Researcher: The starting design is a nanobody against a cupin domain protein from Burkholderiales.

Target: MTPEYKIQFEQMEWVEVGDGMRFKRFQQDELQLRLVEWDKAMVHPNWCLKGHIGYMVEGEVEIDIAGKVFNYKKGDVFVLPDGEAHKHRPKVLTEKAQFFAVEKVS

Starting nanobody: EVQLQASGGGLVQAGGSLRLSCAASGRTSFEIIMAWFRQAPGKEREFVTAIRLYNGKTSYTDSVKGRFTISRDNAKNTVYLEMNSLKPEDTAVYYCATDSRGGPVPLSKEEEYNYWGQGTQVTVSS

In silico complex, binder last:
């Protein structure tokens, strides 16, 4: 099986979730790559327990990580392990925020 | 990984009601989508209903519209299926399923769900 060495998000369709969220997703083996875009309509109803490693492409967010709040802006990297100890909830601070993330699919 | 616990099945007479629940635990995401599928004896598993926990958008297969209602409790990562006006044709094992990778589109595609519960038996007698 030949892996993809170059992923062109520009050539992919957005998955329009609605209510301030859309993304593009590519999965190869155990990993998925996402380009995620949020706006201020994004309301965070739940803690996320799924780990992410991501890079802020644009905008600014706060992420509540198990009760501690961190700020991330363009150029910053967030590193969030799996599990309850690292549960997190984001809040969009700018009109729009966009990040690239690598995540385990299983 | 994500674990799903389904419950609430049983035996009822035609016209009766049941309420199923499915709780998700483990490596869950706020983008979680939870669905119910069912499999009658000798038949392929079929989509029943789904709900996107983030914004509550739902989808139903035609044969259950108006009779079944899916709802959510986001604080518990749990969905409920209220089944009313049950018919013998609703007899099946009901499975809950989820995809914590960012969710399937469209919601009815079985192959897009990567975690499945054990199922709960619903039997509707005539």
């Amino acid at each position: 099986m030949t892996p993809e060495y170059k992923i062109q998000f520009e050539q992919m369709e957005w998955v329009e979730v609605g209510d301030g969220m859309r993304f593009k997703r590519f999965q190869q083996d155990e990993l998925q790559l996402r380009l995620v875009e949020w706006d201020k309509a994004m309301v965070h109803p739940n803690w996320c327990l799924k780990g992410h490693i991501g890079y802020m492409v644009e905008g600014e967010v706060e992420i509540d990580i198990a009760g501690k709040v961190f700020n991330y802006k363009k150029g910053d990297v967030f590193v969030l392990p799996d599990g309850e100890a690292h549960k997190h909830r984001p809040k969009v601070l700018t009109e729009k925020a966009q990040f690239f993330a690598v995540e385990k699919v299983s | 990984e994500v674990q799903l616990q389904a419950s609430g099945g049983g035996l009822v007479q035609a016209g009766g009601s049941l309420r199923l629940s499915c709780a998700a635990s483990g490596r869950t995401s706020f983008e979680i989508i939870m669905a119910w599928f069912r499999q009658a004896p000798g038949k392929e598993r079929e989509f029943v209903t789904a709900i996107r926990l983030y914004n509550g958008k739902t989808s139903y297969t035609d044969s259950v519209k108006g009779r079944f209602t899916i709802s959510r409790d986001n604080a518990k990562n749990t969905v409920y299926l209220e089944m009313n006006s049950l018919k013998p044709e609703d007899t099946a094992v009901y499975y809950c399923a989820t995809d914590s990778r960012g969710g399937p589109v469209p919601l009815s595609k079985e192959e897009e769900y990567n975690y499945w519960g054990q199922g709960t038996q619903v039997t509707v007698s005539s």

How does it sit?

Modeller: CDR1 places Phe30 in a pocket around target Met21, Trp38 and Pro90. CDR2 lies against target Val17 and Asp19, the framework meets target Asn46, and CDR3 reaches the target's C-terminal end. All structures and binding effects here are predicted by computation, not measured at the bench. Numbering runs sequentially along each chain, with no antibody scheme.

Researcher: What does p.Arg27Tyr do to the nanobody?

Modeller: Arg27 forms a salt bridge with target Asp82 and hydrogen-bonds to the backbone of target Ser106, though it lies near the target's like-charged Lys104. The design ranks far worse. It has no reliable pose, suggesting that the starting interface depends on arginine's polar contacts.

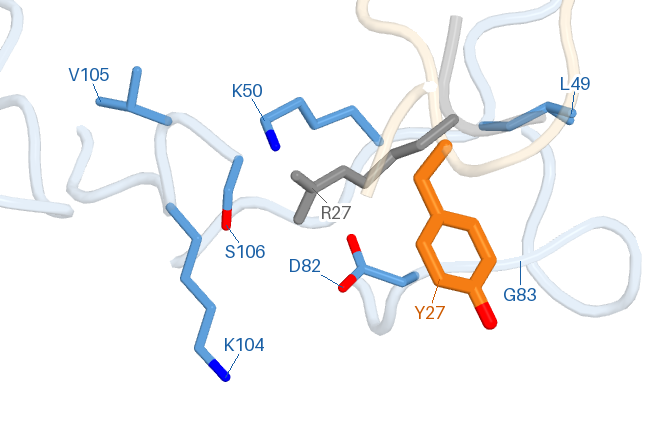
The p.Arg27Tyr site, with the old side chain gray, the new one orange, and target residues including Asp82 and Lys104 blue. Here and below, any dashes link polar atoms that lie close in one sampled model; the description keeps to bonds found in a majority of the models.

Researcher: And p.Gly26Ser, next door?

Modeller: Gly26 only grazes target Leu49. Serine is strongly disfavored by the calculation. No clear binding mode emerges, perhaps because CDR1 needs a backbone shape that glycine adopts more easily.

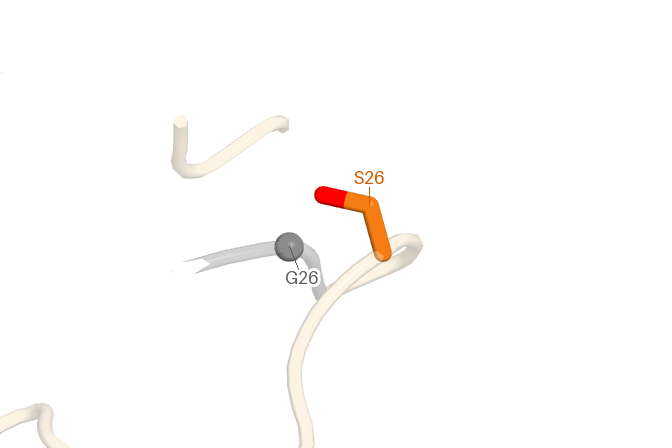
The p.Gly26Ser variant laid onto the parent pose.

Researcher: What about p.Phe30Val?

Modeller: Phe30 nestles among target Met21, Trp38, His44, Asn46, Cys48 and Pro90. Valine comes out far behind in the prediction. Its placement is uncertain, but such a short side chain probably leaves the pocket underfilled.

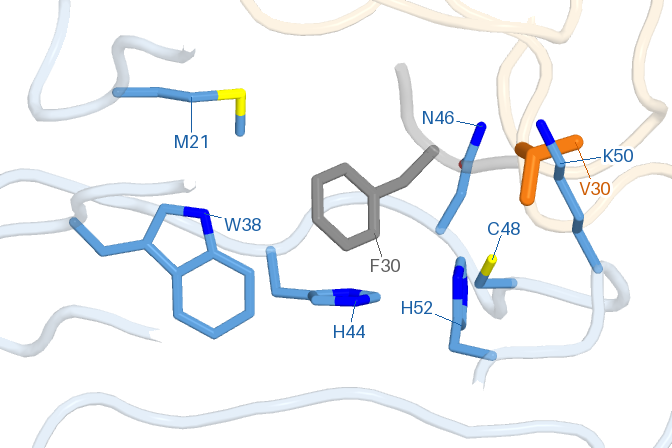
The p.Phe30Val variant laid onto the parent pose, near target Met21, Trp38 and Cys48.

Researcher: How does p.Phe30Leu compare with the parent sequence?

Modeller: Replacing the same pocket-filling ring with leucine ranks worse, again without a dependable pose. Leucine is hydrophobic and longer than valine, but may lack the broad, flat surface this pocket suits.

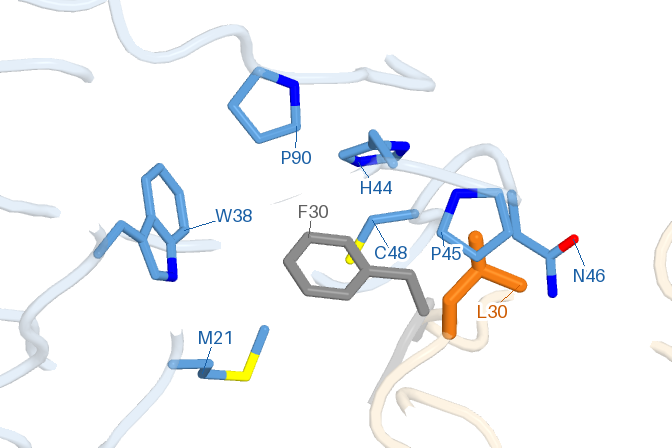
The p.Phe30Leu variant laid onto the parent pose, near target Met21, Trp38 and Pro90.

Researcher: What happens with p.Thr28Phe + p.Arg101Phe + p.Gly102Asp?

Modeller: Thr28 makes backbone hydrogen bonds with target Leu49 and Lys50. In CDR3, Arg101 bonds to target Gln27 and Gln32 and rests on target Val105, while Gly102 brushes target Phe23. The combination underperforms in silico. With no trustworthy pose and simultaneous changes, the cause is unresolved.

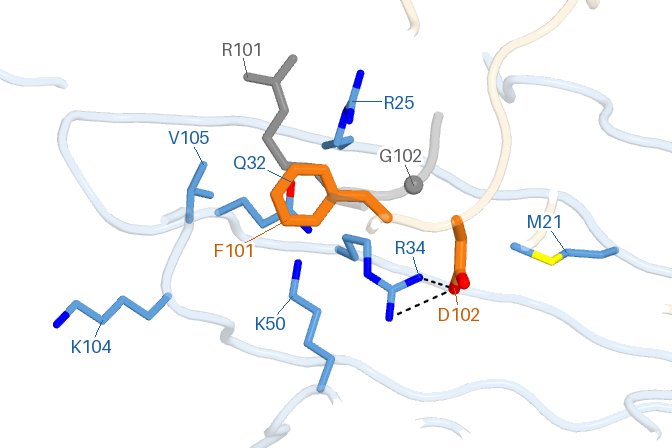
The p.Arg101Phe + p.Gly102Asp changes, with target Arg25, Gln32 and Arg34.

Researcher: And p.Gly103Gln?

Modeller: Gly103, in CDR3, has no lasting target contact. Glutamine is predicted to be deleterious, and the pose becomes uncertain. Contacts do not explain this; the loop may need glycine's flexibility.

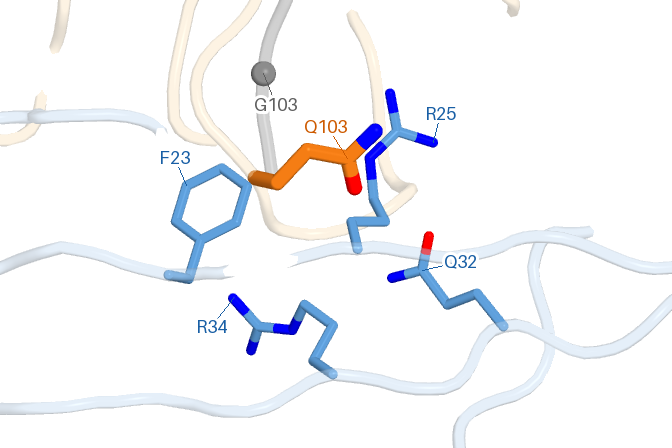
The p.Gly103Gln variant laid onto the parent pose, near target Phe23 and Arg25.

Researcher: How does p.Phe30His fare?

Modeller: It replaces the ring lying against target Met21, Trp38 and Pro90, and ranks far worse. The nanobody cannot be placed reliably. Histidine is aromatic, but probably too small and polar for these surroundings.

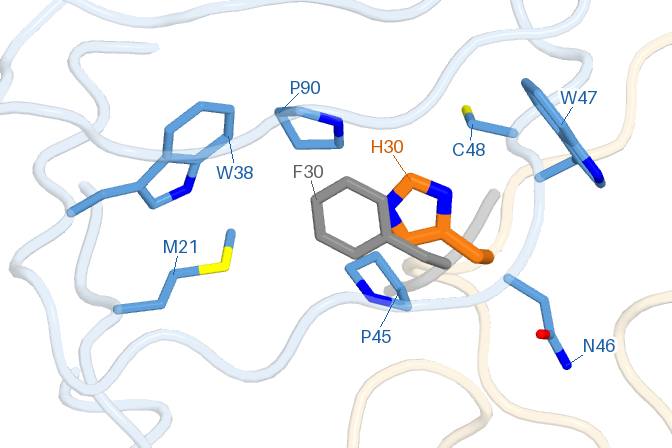
The p.Phe30His site, with target Met21, Trp38 and Pro90.

Researcher: What about p.Thr28Ile?

Modeller: Thr28 pairs its backbone with those of target Leu49 and Lys50. Isoleucine ranks better and enters the parent sequence. Only the bond to Leu49 remains, so contacts do not explain the gain. A branch at the beta carbon, shared with threonine, may help keep the backbone extended.

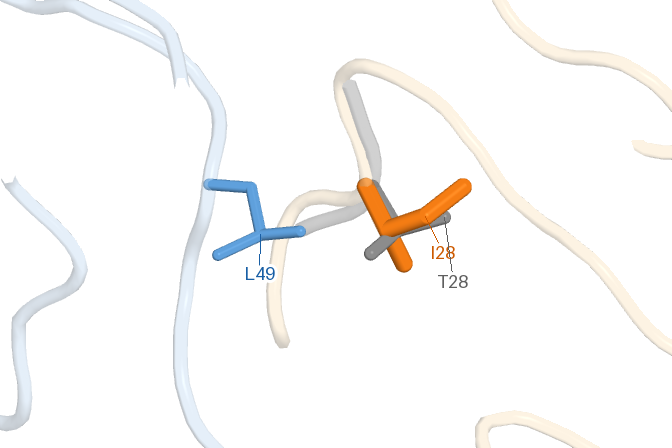
The p.Thr28Ile site beside target Leu49.

Researcher: What does p.Ser100Asp do?

Modeller: Ser100, in CDR3, scarcely reaches target Lys50. The change is predicted to be beneficial and is carried forward. Asp100 forms a salt bridge and a backbone hydrogen bond with that lysine, so charge pairing is the likely reason. Elsewhere, binder Lys57 gains a bond to target Val17, while binder Arg27 loses its bond to target Ser106.

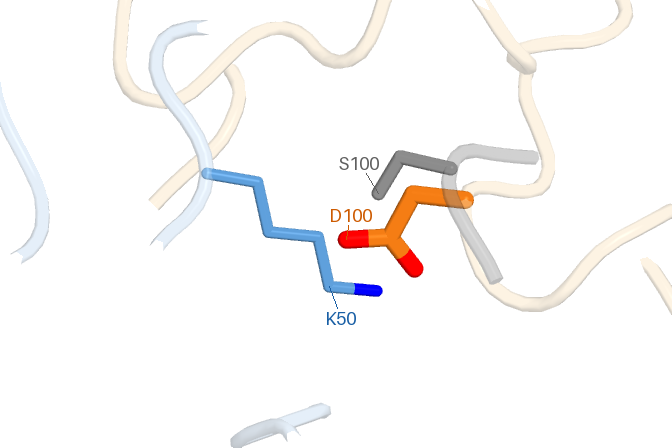
The p.Ser100Asp site beside target Lys50.

Researcher: How does p.Arg27Tyr behave in this background?

Modeller: Arg27 still pairs with target Asp82 and now bonds to the backbone of target Lys104. This time tyrosine is predicted to be neutral, and the parent sequence stays. The ring lies against target Asp82 and Gly83. With binder Ile28 and Asp100 present, arginine's salt bridge seems dispensable.

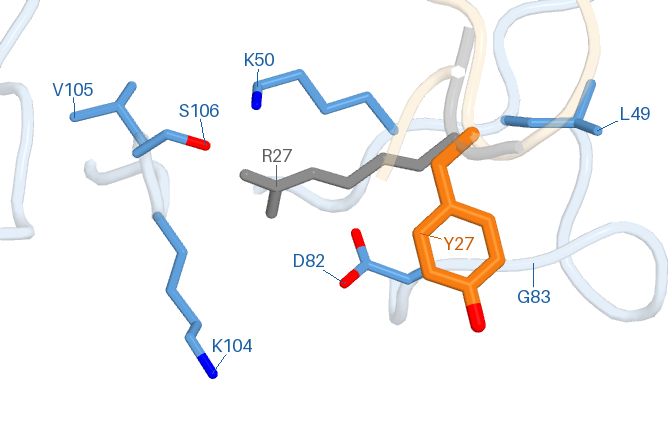
The p.Arg27Tyr site, with target Asp82, Gly83 and Lys104.

Researcher: And p.Phe30Val + p.Lys57Val + p.Glu112Trp?

Modeller: Phe30 occupies the pocket, Lys57 in CDR2 bonds to the backbone of target Val17, and Glu112 in CDR3 skims target Arg25. The design comes out far behind, with no credible pose. Valine at position 30 is a plausible cause, given its effect alone, but the others may contribute.

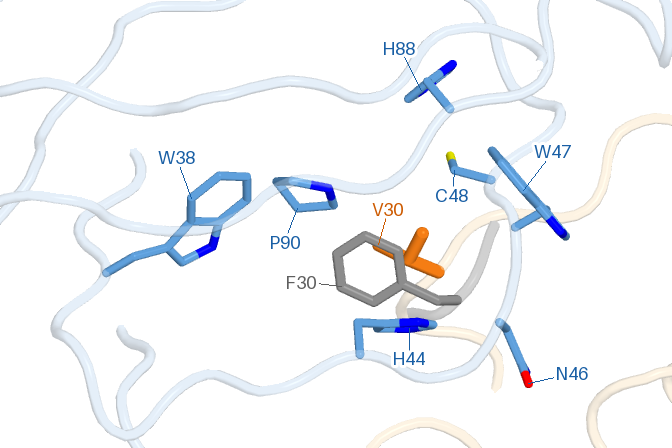
The p.Phe30Val change, with target Trp38, Cys48 and Pro90.

Researcher: What about p.Ile28Arg?

Modeller: Ile28 holds target Leu49 through a backbone hydrogen bond. The calculation strongly disfavors arginine. It keeps that bond and adds packing against Leu49, but binder Phe30 loses contact with target Asn46, and binder Tyr115 with target Ser106. A long, charged side chain may sit poorly beside leucine and shift the loops.

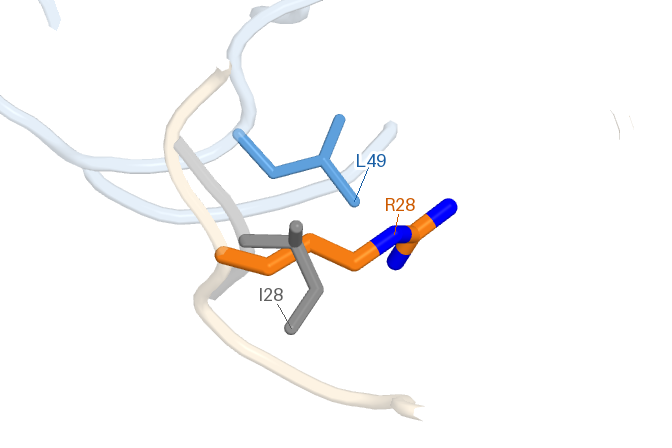
The p.Ile28Arg site beside target Leu49.

Researcher: How does p.Arg27Tyr + p.Ile33Ala + p.Asn55Gly fare?

Modeller: Arg27 engages target Asp82 and Lys104, Ile33 in CDR1 has no persistent contact, and Asn55 in CDR2 hydrogen-bonds to target Val17 and Asp19. This design outperforms the parent sequence in silico and replaces it. Tyr27 rests on target Asp82 and Gly83, Ala33 stays off the target, and Gly55 only grazes target Asp19. Binder Phe30 gains contact with target Trp38, and binder Tyr54 trades target Val17 for Pro45. The loops may settle differently, but no single change can take the credit.

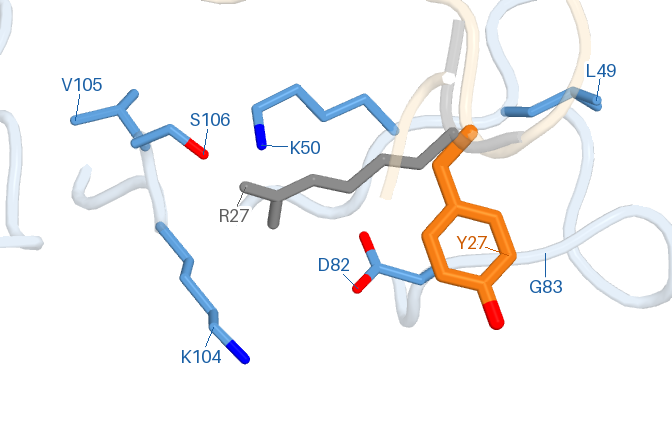
The p.Arg27Tyr change, with target Asp82 and Gly83.

Researcher: And p.Tyr27Glu + p.Tyr54Met + p.Arg101Tyr?

Modeller: Tyr27 covers target Asp82 and Gly83. Tyr54 lies across target Asp19, Met21, Met42 and Pro45 and bonds to the target's Val43 backbone. Arg101 meets target Arg25, Gln32, Val105 and Ser106. The combination ranks worse. Glu27 puts negative charge beside Asp82, Met54 lacks the Val43 bond, and Tyr101 reaches target Lys50, His52 and Glu103. Binder Phe30 also loses some packing. Repulsion and a disturbed pocket are plausible causes, though neither is isolated.

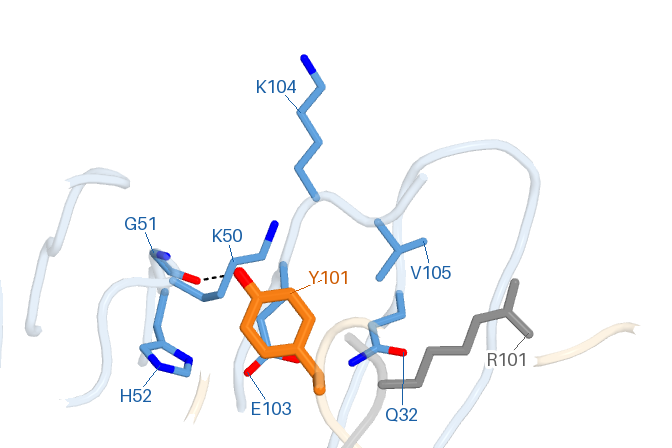
The p.Arg101Tyr change, with target Lys50, His52 and Glu103.

Researcher: What does p.Glu112Pro do?

Modeller: Glu112 now forms a salt bridge with target Arg25. Proline is predicted to be strongly deleterious. It makes no stable target contact, and binder Phe30 slips away from target Trp38 and Pro90. Both the lost charge pair and proline's constraint on the CDR3 backbone could matter.

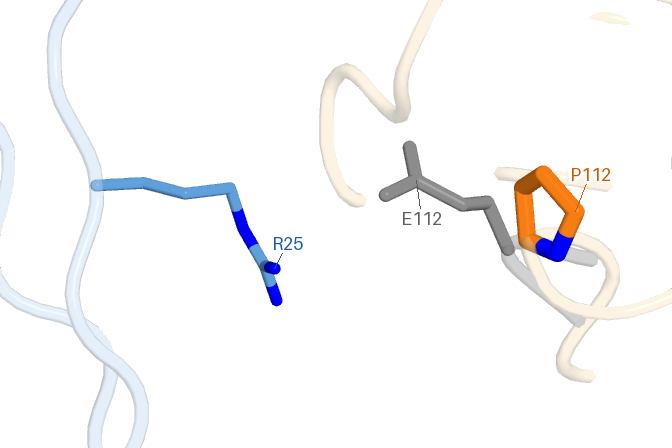
The p.Glu112Pro site beside target Arg25.

Researcher: What about p.Phe30Trp?

Modeller: Phe30 here touches target Met21, Trp38, Met42, Pro45, Asn46, Cys48 and Pro90. Tryptophan ranks about level, so phenylalanine stays. The larger ring touches the same residues, suggesting that the pocket accepts a large, hydrophobic aromatic without rewarding extra bulk.

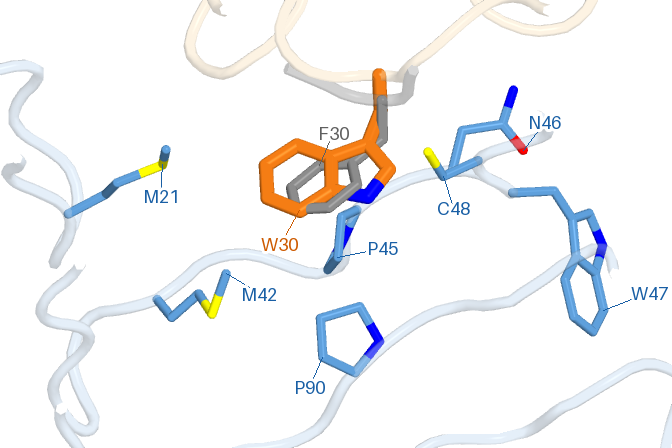
The p.Phe30Trp site, with target Met21, Met42 and Pro90.

Researcher: And p.Asn114Asp?

Modeller: Asn114, in CDR3, hydrogen-bonds to the backbone of target Ser106. Aspartate underperforms in silico. It hardly reaches Ser106, probably because it lacks asparagine's hydrogen-bond donor and brings negative charge toward the chain's terminal carboxylate.

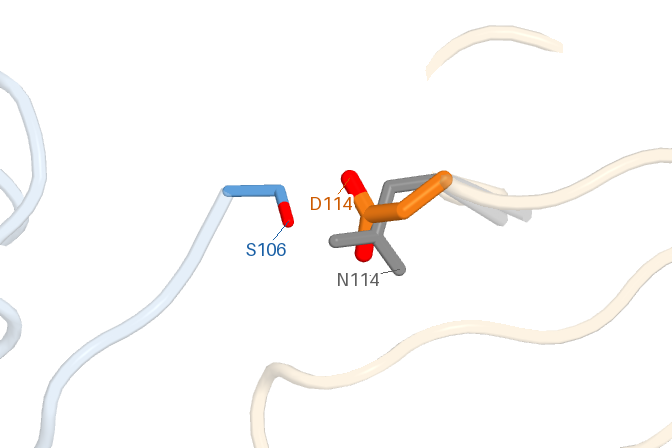
The p.Asn114Asp site beside target Ser106.

Researcher: How does p.Arg101Ser fare?

Modeller: Arg101 bonds through its backbone to target Arg25 and Gln32, leans on target Arg25 and Val105, and reaches the backbone of target Ser106. Serine comes out behind in the prediction. Only the Gln32 bond survives, suggesting that arginine's length helps span this surface.

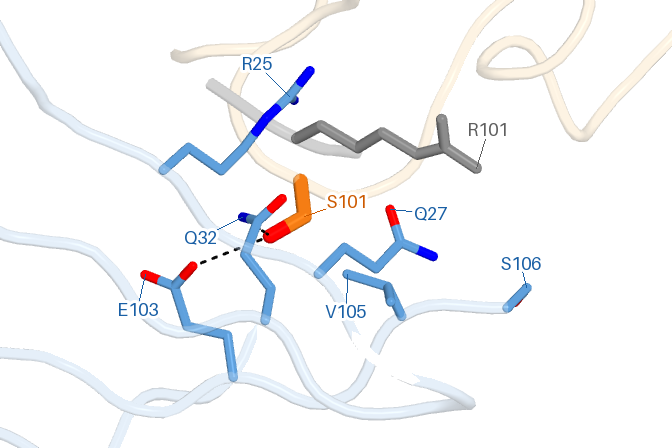
The p.Arg101Ser site, with target Arg25, Gln32 and Val105.

Researcher: What about p.Pro104Ala?

Modeller: Pro104, in CDR3, makes no consistent target contact. Alanine is favored by the calculation and is kept. It stays off the target too. Binder Asn74 swaps packing against target Asn46 for a backbone hydrogen bond, and binder Phe30 loses target Trp38. These shifts do not clearly explain the gain; removing proline may let the loop relax.

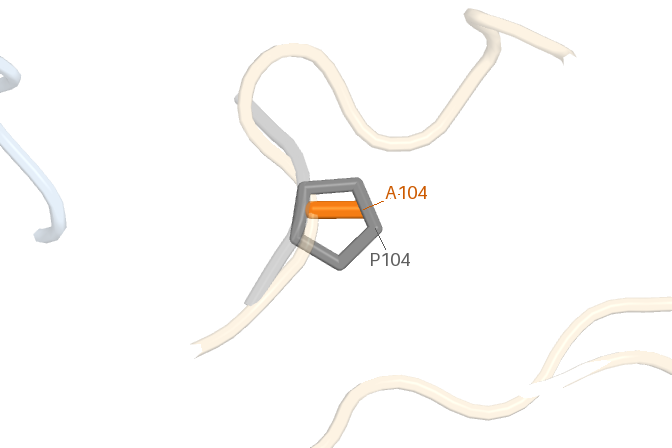
The p.Pro104Ala site in the nanobody.

Researcher: Which design is best overall?

Modeller: The one carrying p.Arg27Tyr + p.Thr28Ile + p.Ile33Ala + p.Asn55Gly + p.Ser100Asp + p.Pro104Ala. It ranks far better than the start, and its interface is predicted with confidence.

Final nanobody: EVQLQASGGGLVQAGGSLRLSCAASGYISFEIAMAWFRQAPGKEREFVTAIRLYGGKTSYTDSVKGRFTISRDNAKNTVYLEMNSLKPEDTAVYYCATDDRGGAVPLSKEEEYNYWGQGTQVTVSS

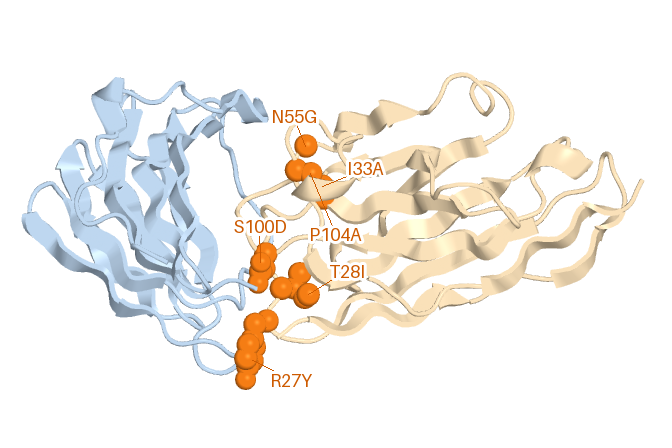
The final complex, with the target pale blue, the binder pale orange, and side chains that differ from the start as orange spheres.

Researcher: What does this target want from a binder?

Modeller: The predictions favor phenylalanine or tryptophan at binder position 30, filling the pocket around target Met21, Cys48 and Pro90. Nearby, they favor Ile28 pairing its backbone with target Leu49. Position 27 faces target Asp82 and takes arginine, or tyrosine once Ile28 and Asp100 are present. In CDR2, Tyr54 covers target Met21, Met42 and Pro45, though its contribution is never isolated.

In CDR3, they favor acidic residues at 100 and 112, facing target Lys50 and Arg25, a long arginine at 101 near target Gln32 and Val105, and asparagine over aspartate at 114. Loop shape appears to matter too, with glycine preferred at binder positions 26 and 103, and alanine over proline at 104.

The predictions argue against smaller or polar residues at binder position 30, arginine at 28, serine at 101 and proline at 112, and more tentatively against negative charge at 27, opposite target Asp82.